Researcher: The target is a PrcB C-terminal domain-containing protein from Cellulophaga, possibly just one domain of it: MKYIILFFFIVSCSAQKTSTKASGNKENLTLILSDLHSNIAAPQILVIEEVSSLRTFFATVNKTRKPGLAFPKVDFSKEQIIIYARGENYSTAIPQLRIVDEDSSVVFIECSSQEPLASTEVMASPFAMYRIKKTAKQLQFVKAD

The starting design is a 64-residue minibinder: SNAVYEVAEEFYKRNGYSEEELMGMMVWLESGSDEAKETYAKLLELAKSGDEEGAFAVIEEYYQ

Predicted starting complex, target first:
């Protein structure tokens, strides 16, 4: 007689995240800060394992801005920091990192951008800062095609 | 200990800034730019002389 079966469920759900944790690798990599200006001219990836190196990075970033970016609390006994700096770029796309594979000796991390071809008139130097659980494995970075 | 850090911490506490924000400014003071060096020297002189209000004014300029 009546066949009205349109269920629109709004999926605001941390439970969805738990179902995808079969890989486990995604839980270990968390974005903590991103910005459009790093003051770093050349593209580079920094793996930071101690507070003095993090202070040096923030000294570079905060050198030309007031107020400077807040300095995050990081426990380097349990965590490492990964910074992907795109260098000077007409694109304002923020880099994104994700773990795509892992074996007994290597963690493979894919680097991508939200918008790979941005038409912009403004020179920027976008960067993203992630935390990852401390590991003895090699971190290997791969570009998304 | 460090007189500049103590006066800056007092300013941040009074104005409700976070420890992360205080550390962001302290890292800027270490950045080596001419402005940062001049600001540090001003803060150090004011803090050592006990001119807390003068030091707070210098920190407020950082937020301009």
């Amino acid at each position: 007689m009546k066949y009205i079966i349109l269920f629109f469920f709004i999926v605001s759900c941390s439970a969805q995240k738990t179902s995808t944790k079969a890989s486990g690798n995604k839980e270990n990599l968390t974005l903590i800060l991103s910005d459009l200006h790093s003051n770093i001219a050349a593209p580079q990836i920094l793996v930071i394992e101690e507070v003095s190196s993090l202070r040096t990075f923030f000294a570079t970033v905060n050198k030309t801005r007031k107020p400077g970016l807040a300095f995050p609390k990081v426990d380097f006994s349990k965590e490492q920091i990964i910074i992907y700096a795109r260098g000077e770029n007409y694109s304002t796309a923020i880099p994104q990192l994700r773990i795509v594979d892992e074996d007994s000796s290597v963690v493979f991390i894919e680097c991508s951008s939200q918008e790979p071809l941005a038409s912009t008139e403004v020179m920027a130097s976008p960067f993203a800062m992630y935390r990852i659980k401390k590991t003895a494995k090699q971190l290997q970075f791969v570009k998304a095609d | 200990s460090n007189a500049v850090y103590e006066v800056a911490e007092e300013f941040y506490k009074r104005n409700g800034y976070s420890e992360e924000e205080l550390m962001g400014m302290m890292v800027w003071l270490e950045s080596g730019s001419d402005e940062a060096k001049e600001t540090y020297a001003k803060l150090l002189e004011l803090a050592k002389s006990g001119d807390e209000e003068g030091a707070f004014a210098v920190i407020e300029e950082y937020y301009q």

Where do they meet?

Modeller: Every structure and effect here is a prediction, with no binding measurements behind it. The site runs from a target helix bearing R55, F58, A59, N62 and K63 into a loop spanning R65 to K73, mixing positive charges with hydrophobic surface. Binder helix 2 lies across it, while helices 3 and 4 reach the loop around target K66.

Researcher: Binder E20 rests against target F71, P72 and K73, with a backbone-to-backbone hydrogen bond to F71. Quick check on E20Q: gain, loss, or wash?

Modeller: A predicted loss, with no reliable pose. Glutamine can make the same backbone bond, so the missing negative charge near target K73 probably matters.

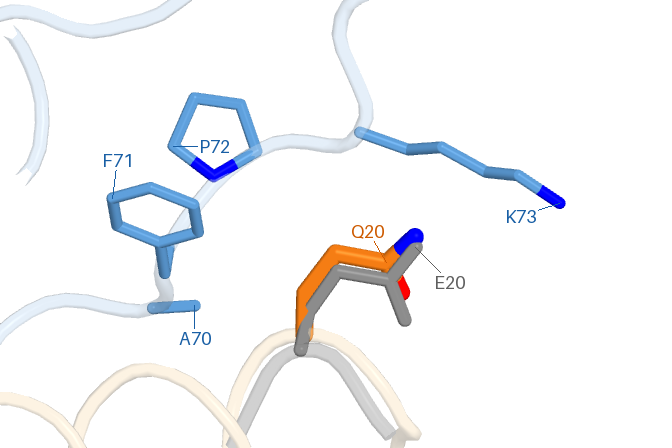
E20Q is shown with the old side chain gray, the new one orange, and target A70, F71, P72 and K73 blue. In every panel, a dashed line is a polar contact in that particular model; the text follows the consensus of the predictions, so the two can differ.

Researcher: Binder E19 forms a salt bridge with target K73, and binder Y63 leans on target P67. True or false: E19Y/Y63L would favor binding.

Modeller: False; it is predicted to disfavor binding, and the placement becomes uncertain. Losing the salt bridge may contribute, but either substitution could be responsible.

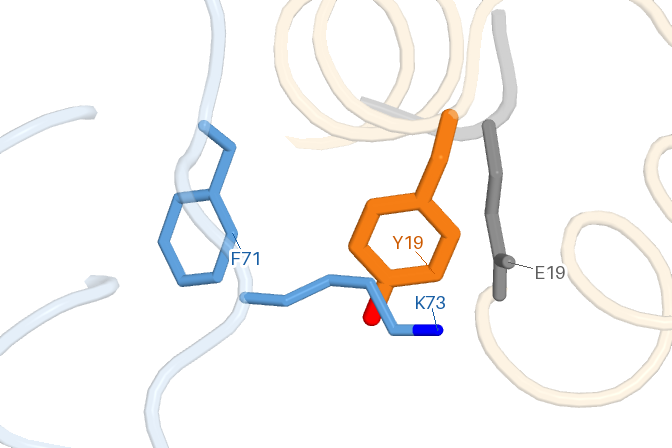
E19Y is shown with target F71 and K73.

Researcher: Binder S31 sits against target A59 and K63. Might the S31V variant be expected to bind more poorly?

Modeller: Yes, poorer binding is expected, and no clear pose emerges. Branched valine may fit this spot badly.

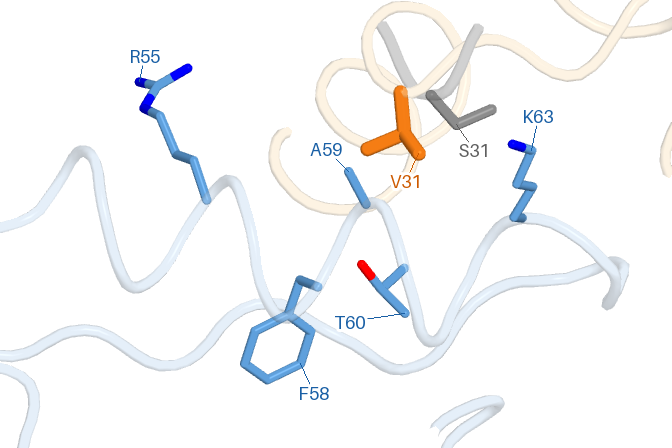
S31V is overlaid on the earlier pose, near target A59, T60 and K63.

Researcher: What happens if that serine becomes tryptophan, S31W?

Modeller: Predicted binding gets weaker, again without a dependable pose. Both replacements are larger and more hydrophobic, suggesting that a small polar residue suits this position.

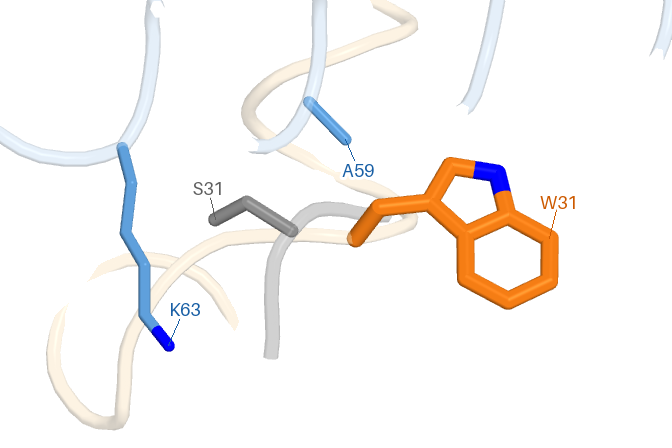
S31W is overlaid on the earlier pose, beside target A59 and K63.

Researcher: The backbone of binder G24 hydrogen-bonds to target N62. Is G24R a gain, loss, or wash?

Modeller: A computed loss, with the contacts unresolved. Glycine probably lets helix 2 approach closely, whereas arginine adds bulk and positive charge against an already positive site.

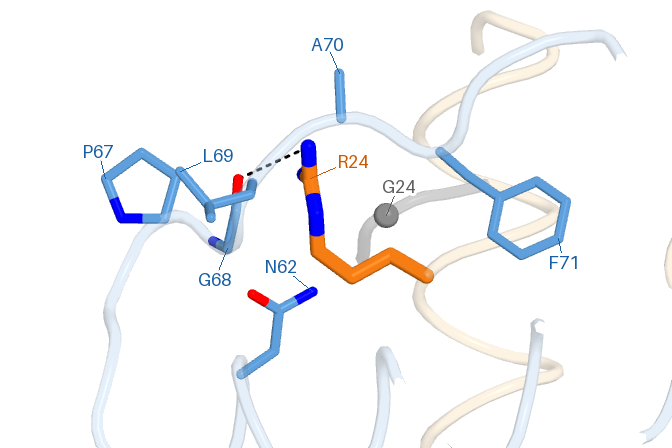
G24R is shown with target N62 and loop residues P67 to F71.

Researcher: Binder F11, in helix 1, has no consistent target contact. True or false: F11Y would favor binding.

Modeller: True, and the predicted gain is large. Y11 makes no consistent contact either, so the contacts don't explain it; the added hydroxyl might help the binder's own fold. The F11Y variant replaces the start as the working design.

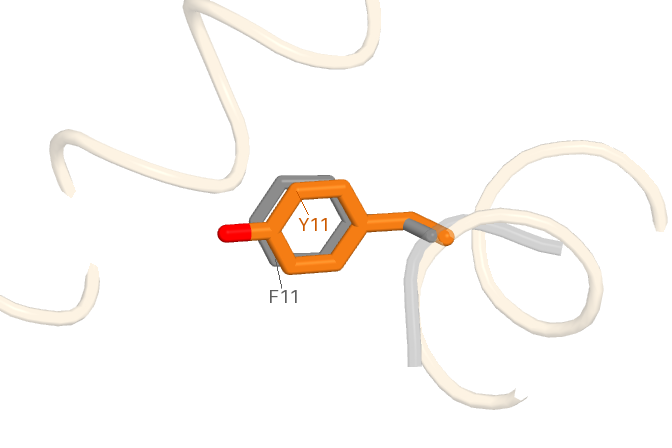
F11Y is shown, with no target residue near enough to draw.

Researcher: Binder W28, in helix 2, lies against target N62, K63 and K66. Might W28Y bind more poorly than the working design?

Modeller: Yes, far poorer binding is expected, with no trustworthy pose. Tryptophan's broad ring can cover the hydrocarbon stems of lysines, and tyrosine may be too small for that job.

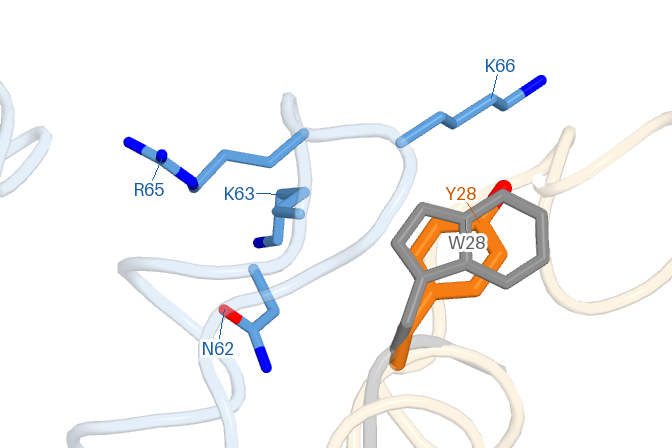
W28Y is shown with target N62, K63, R65 and K66.

Researcher: What happens with G24Q/W28Y, changing both of those neighbors of target N62?

Modeller: Modelled binding gets much weaker, and the placement is unclear. W28Y alone is already costly, so glutamine's share is unknown, though it brings no rescue.

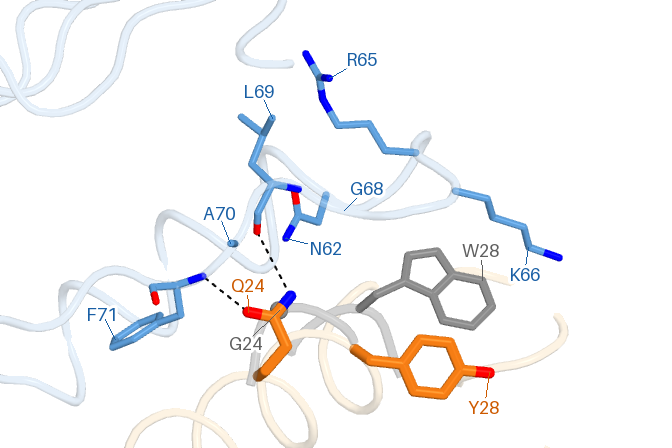
G24Q/W28Y is shown with target residues including N62, K66 and F71.

Researcher: And replacing the same tryptophan through W28Q: gain, loss, or wash?

Modeller: A large predicted loss, leaving no credible pose. Neither a smaller ring nor a polar amide stands in for tryptophan, which points to a need for its broad surface.

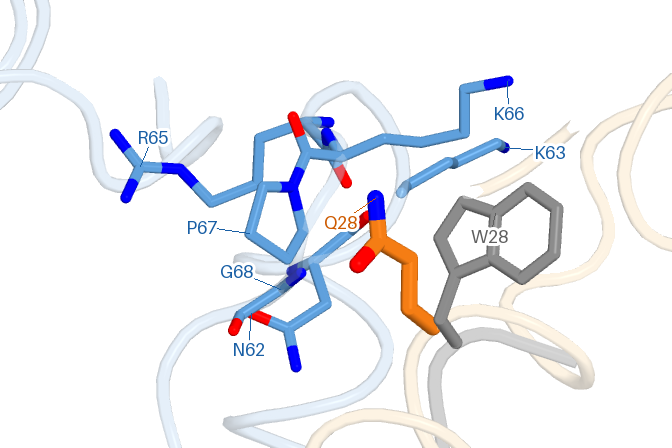
W28Q is overlaid on the earlier pose, near target N62, K63 and K66.

Researcher: Binder Y63, in helix 4, contacts target P67. True or false: Y63N would favor binding.

Modeller: False; in this working design it is predicted to disfavor binding strongly. The pose is uncertain, but this sequence may depend on the ring's packing against proline.

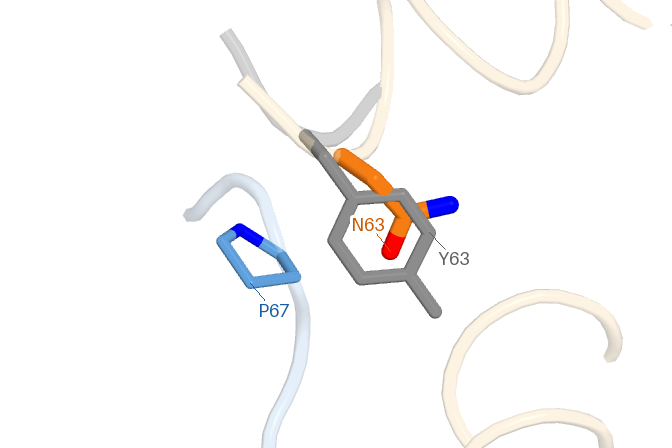
Y63N is shown beside target P67.

Researcher: Binder N2, in a loop, has no regular target contact. Binder Y62 touches target K66 and P67 and hydrogen-bonds to the G68 backbone. Might N2E/Y62F bind more poorly?

Modeller: Yes, much poorer binding is expected, with no settled pose. Phenylalanine lacks the hydroxyl for that bond, a plausible cause, although N2E may contribute.

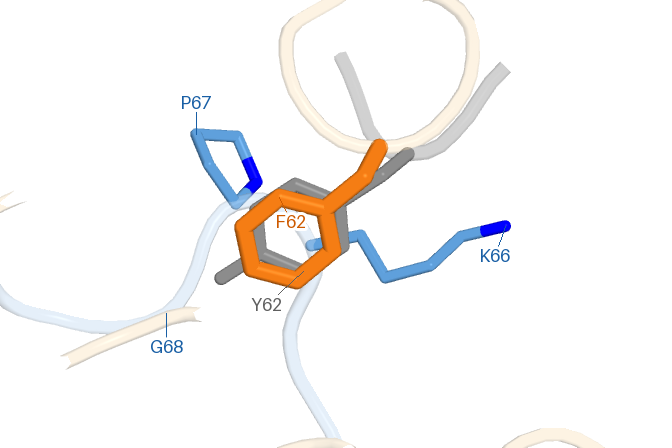
Y62F is overlaid on the earlier pose, with target K66, P67 and G68.

Researcher: Binder E21, in helix 2, only grazes target A70. What happens if it changes along with N2, in N2S/E21Q?

Modeller: Computed binding gets weaker. S2 finds no lasting contact and Q21 still grazes A70, while binder E35 loses its packing against target K66. Reduced negative charge might matter, but neither substitution is isolated.

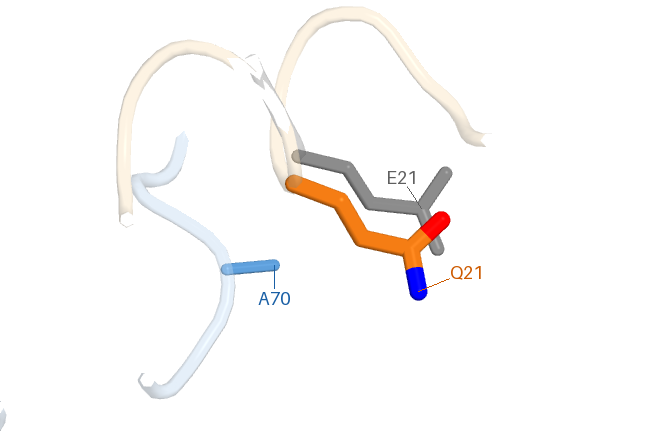
E21Q is shown beside target A70.

Researcher: Back to binder Y63, against target P67. Is Y63F a gain, loss, or wash?

Modeller: A large modelled loss, without a reliable placement. The ring remains, so ring packing alone cannot explain this position, and the contacts show no target partner for the missing hydroxyl.

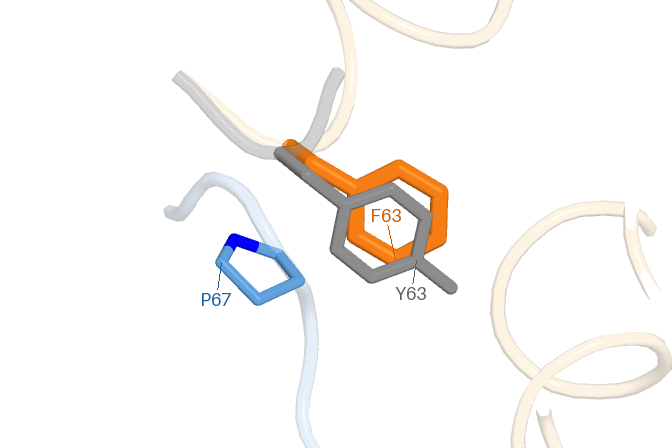
Y63F is shown beside target P67.

Researcher: Binder M25 in helix 2 and D34 in helix 3 have no persistent target contacts. True or false: M25F/D34E would favor binding.

Modeller: False; predicted binding falls sharply and the pose becomes doubtful. The contacts offer no explanation, though either change might disturb how the binder's helices sit together.

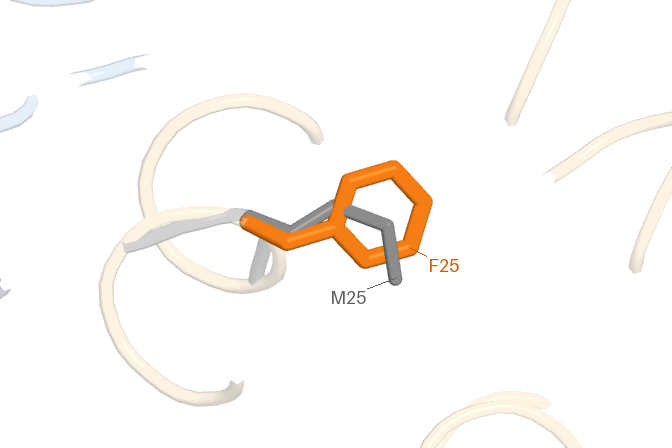
M25F is overlaid on the earlier pose, with no target residue near enough to draw.

Researcher: In the working design, binder V27 touches target F58 and A59, while binder K48, in helix 3, has no stable target contact. Might V27T/K48E bind more poorly?

Modeller: No; it is predicted to bind far better, and becomes the working design. T27 nestles against target F58 and F71 and hydrogen-bonds to N62, while E48 has no stable contact. Packing is lost between binder E19 and target K73, and between binder E35 and target K66. Threonine keeps valine's shape while adding a hydroxyl, and K48E makes the binder more negative, so either or both could help.

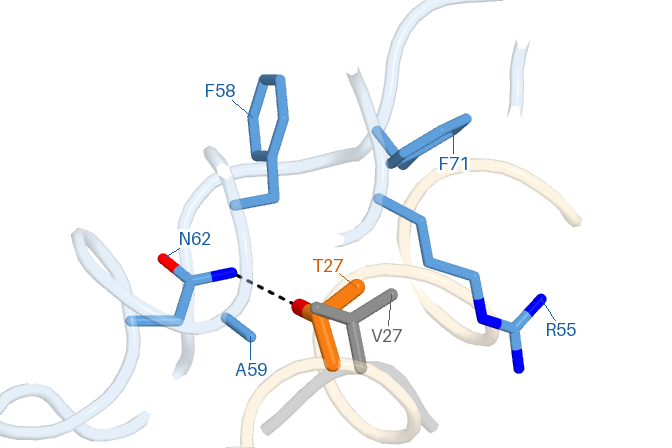
V27T is shown with target R55, F58, A59, N62 and F71.

Researcher: What happens if that threonine, against target F58, F71 and N62, changes through T27L?

Modeller: Predicted binding gets much weaker, with no convincing pose. Leucine cannot make the side-chain hydrogen bond, and may overfill a space that accepts valine or threonine.

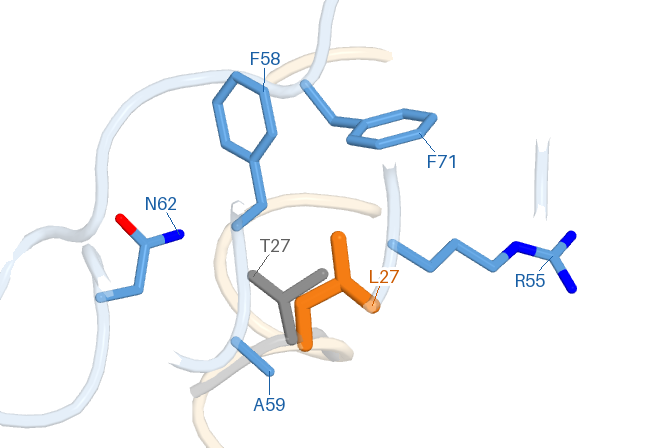
T27L is shown with target R55, F58, A59, N62 and F71.

Researcher: Binder E30, in helix 2, forms a salt bridge with target R55. E30Q: gain, loss, or wash?

Modeller: A predicted loss. Q30 merely brushes target R55 and A59. Its size is nearly unchanged, so charge is the likely difference.

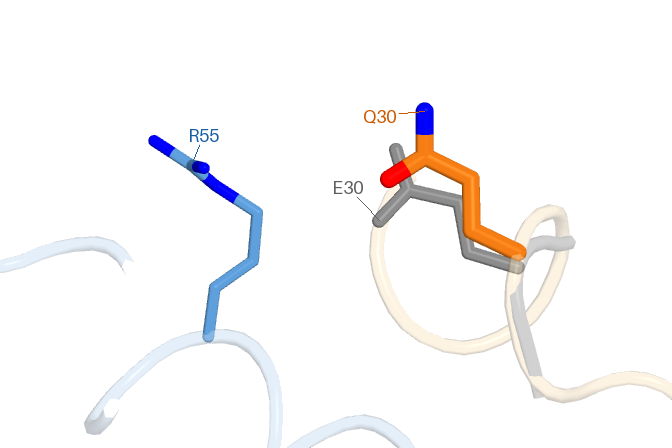
E30Q is shown beside target R55.

Researcher: Binder Y63 still rests on target P67. True or false: with V27T/K48E in place, Y63N would favor binding.

Modeller: True; predicted binding improves, and the substitution is kept. N63 hardly reaches P67, so the contacts don't explain the gain. The same substitution is strongly unfavorable without V27T/K48E, suggesting that this pair makes the tyrosine dispensable.

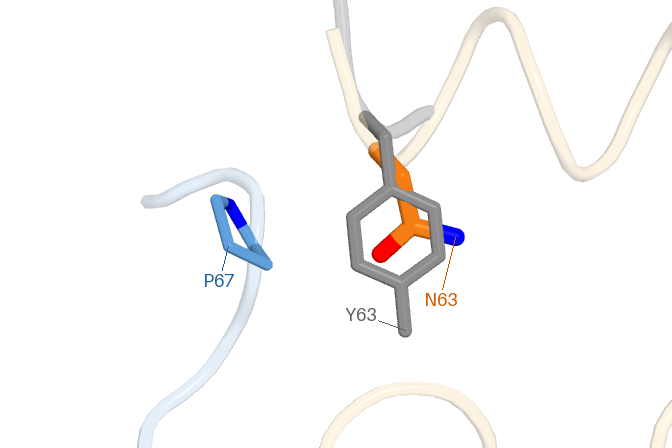
Y63N is shown beside target P67.

Researcher: Which design is best overall?

Modeller: F11Y/V27T/K48E/Y63N, which has a confidently modelled interface and is predicted to bind far better than the start: SNAVYEVAEEYYKRNGYSEEELMGMMTWLESGSDEAKETYAKLLELAESGDEEGAFAVIEEYNQ

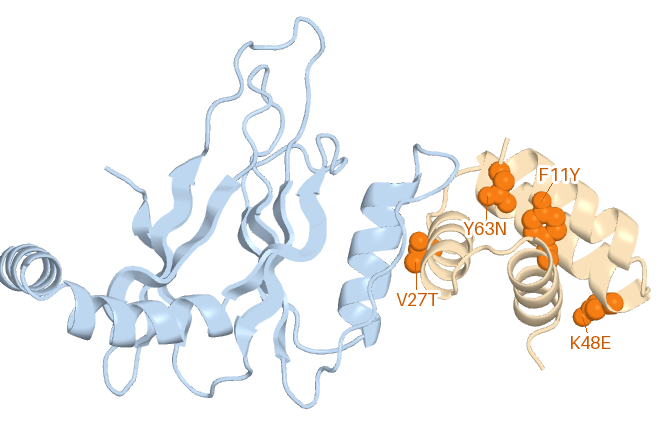
The final complex is shown with the target pale blue, the binder pale orange, and side chains that differ from the start as orange spheres.

Researcher: What does this target want from a binder?

Modeller: The predictions favor acidic side chains facing its positive ones: binder E19 and E20 at target K73, binder E30 at target R55, and binder E35 at target K66. Single substitutions support this at positions 20 and 30.

Along binder helix 2, they favor a close fit, with glycine at 24, a small serine at 31, and a broad tryptophan at 28 covering target N62, K63 and K66. Threonine at 27 combines packing with a hydrogen bond to target N62, though its gain comes together with K48E. Binder M23 covers target F71 but is never varied, and binder Y62 supplies a ring and a hydrogen bond to the target loop. Away from the interface, tyrosine is favored at binder position 11.

They argue against neutralizing binder E20 or E30, adding bulk at 24, 27 or 31, shrinking W28 and, less certainly, removing the Y62 hydroxyl. Position 63 depends on the rest of the binder, with asparagine favored only once V27T/K48E is present.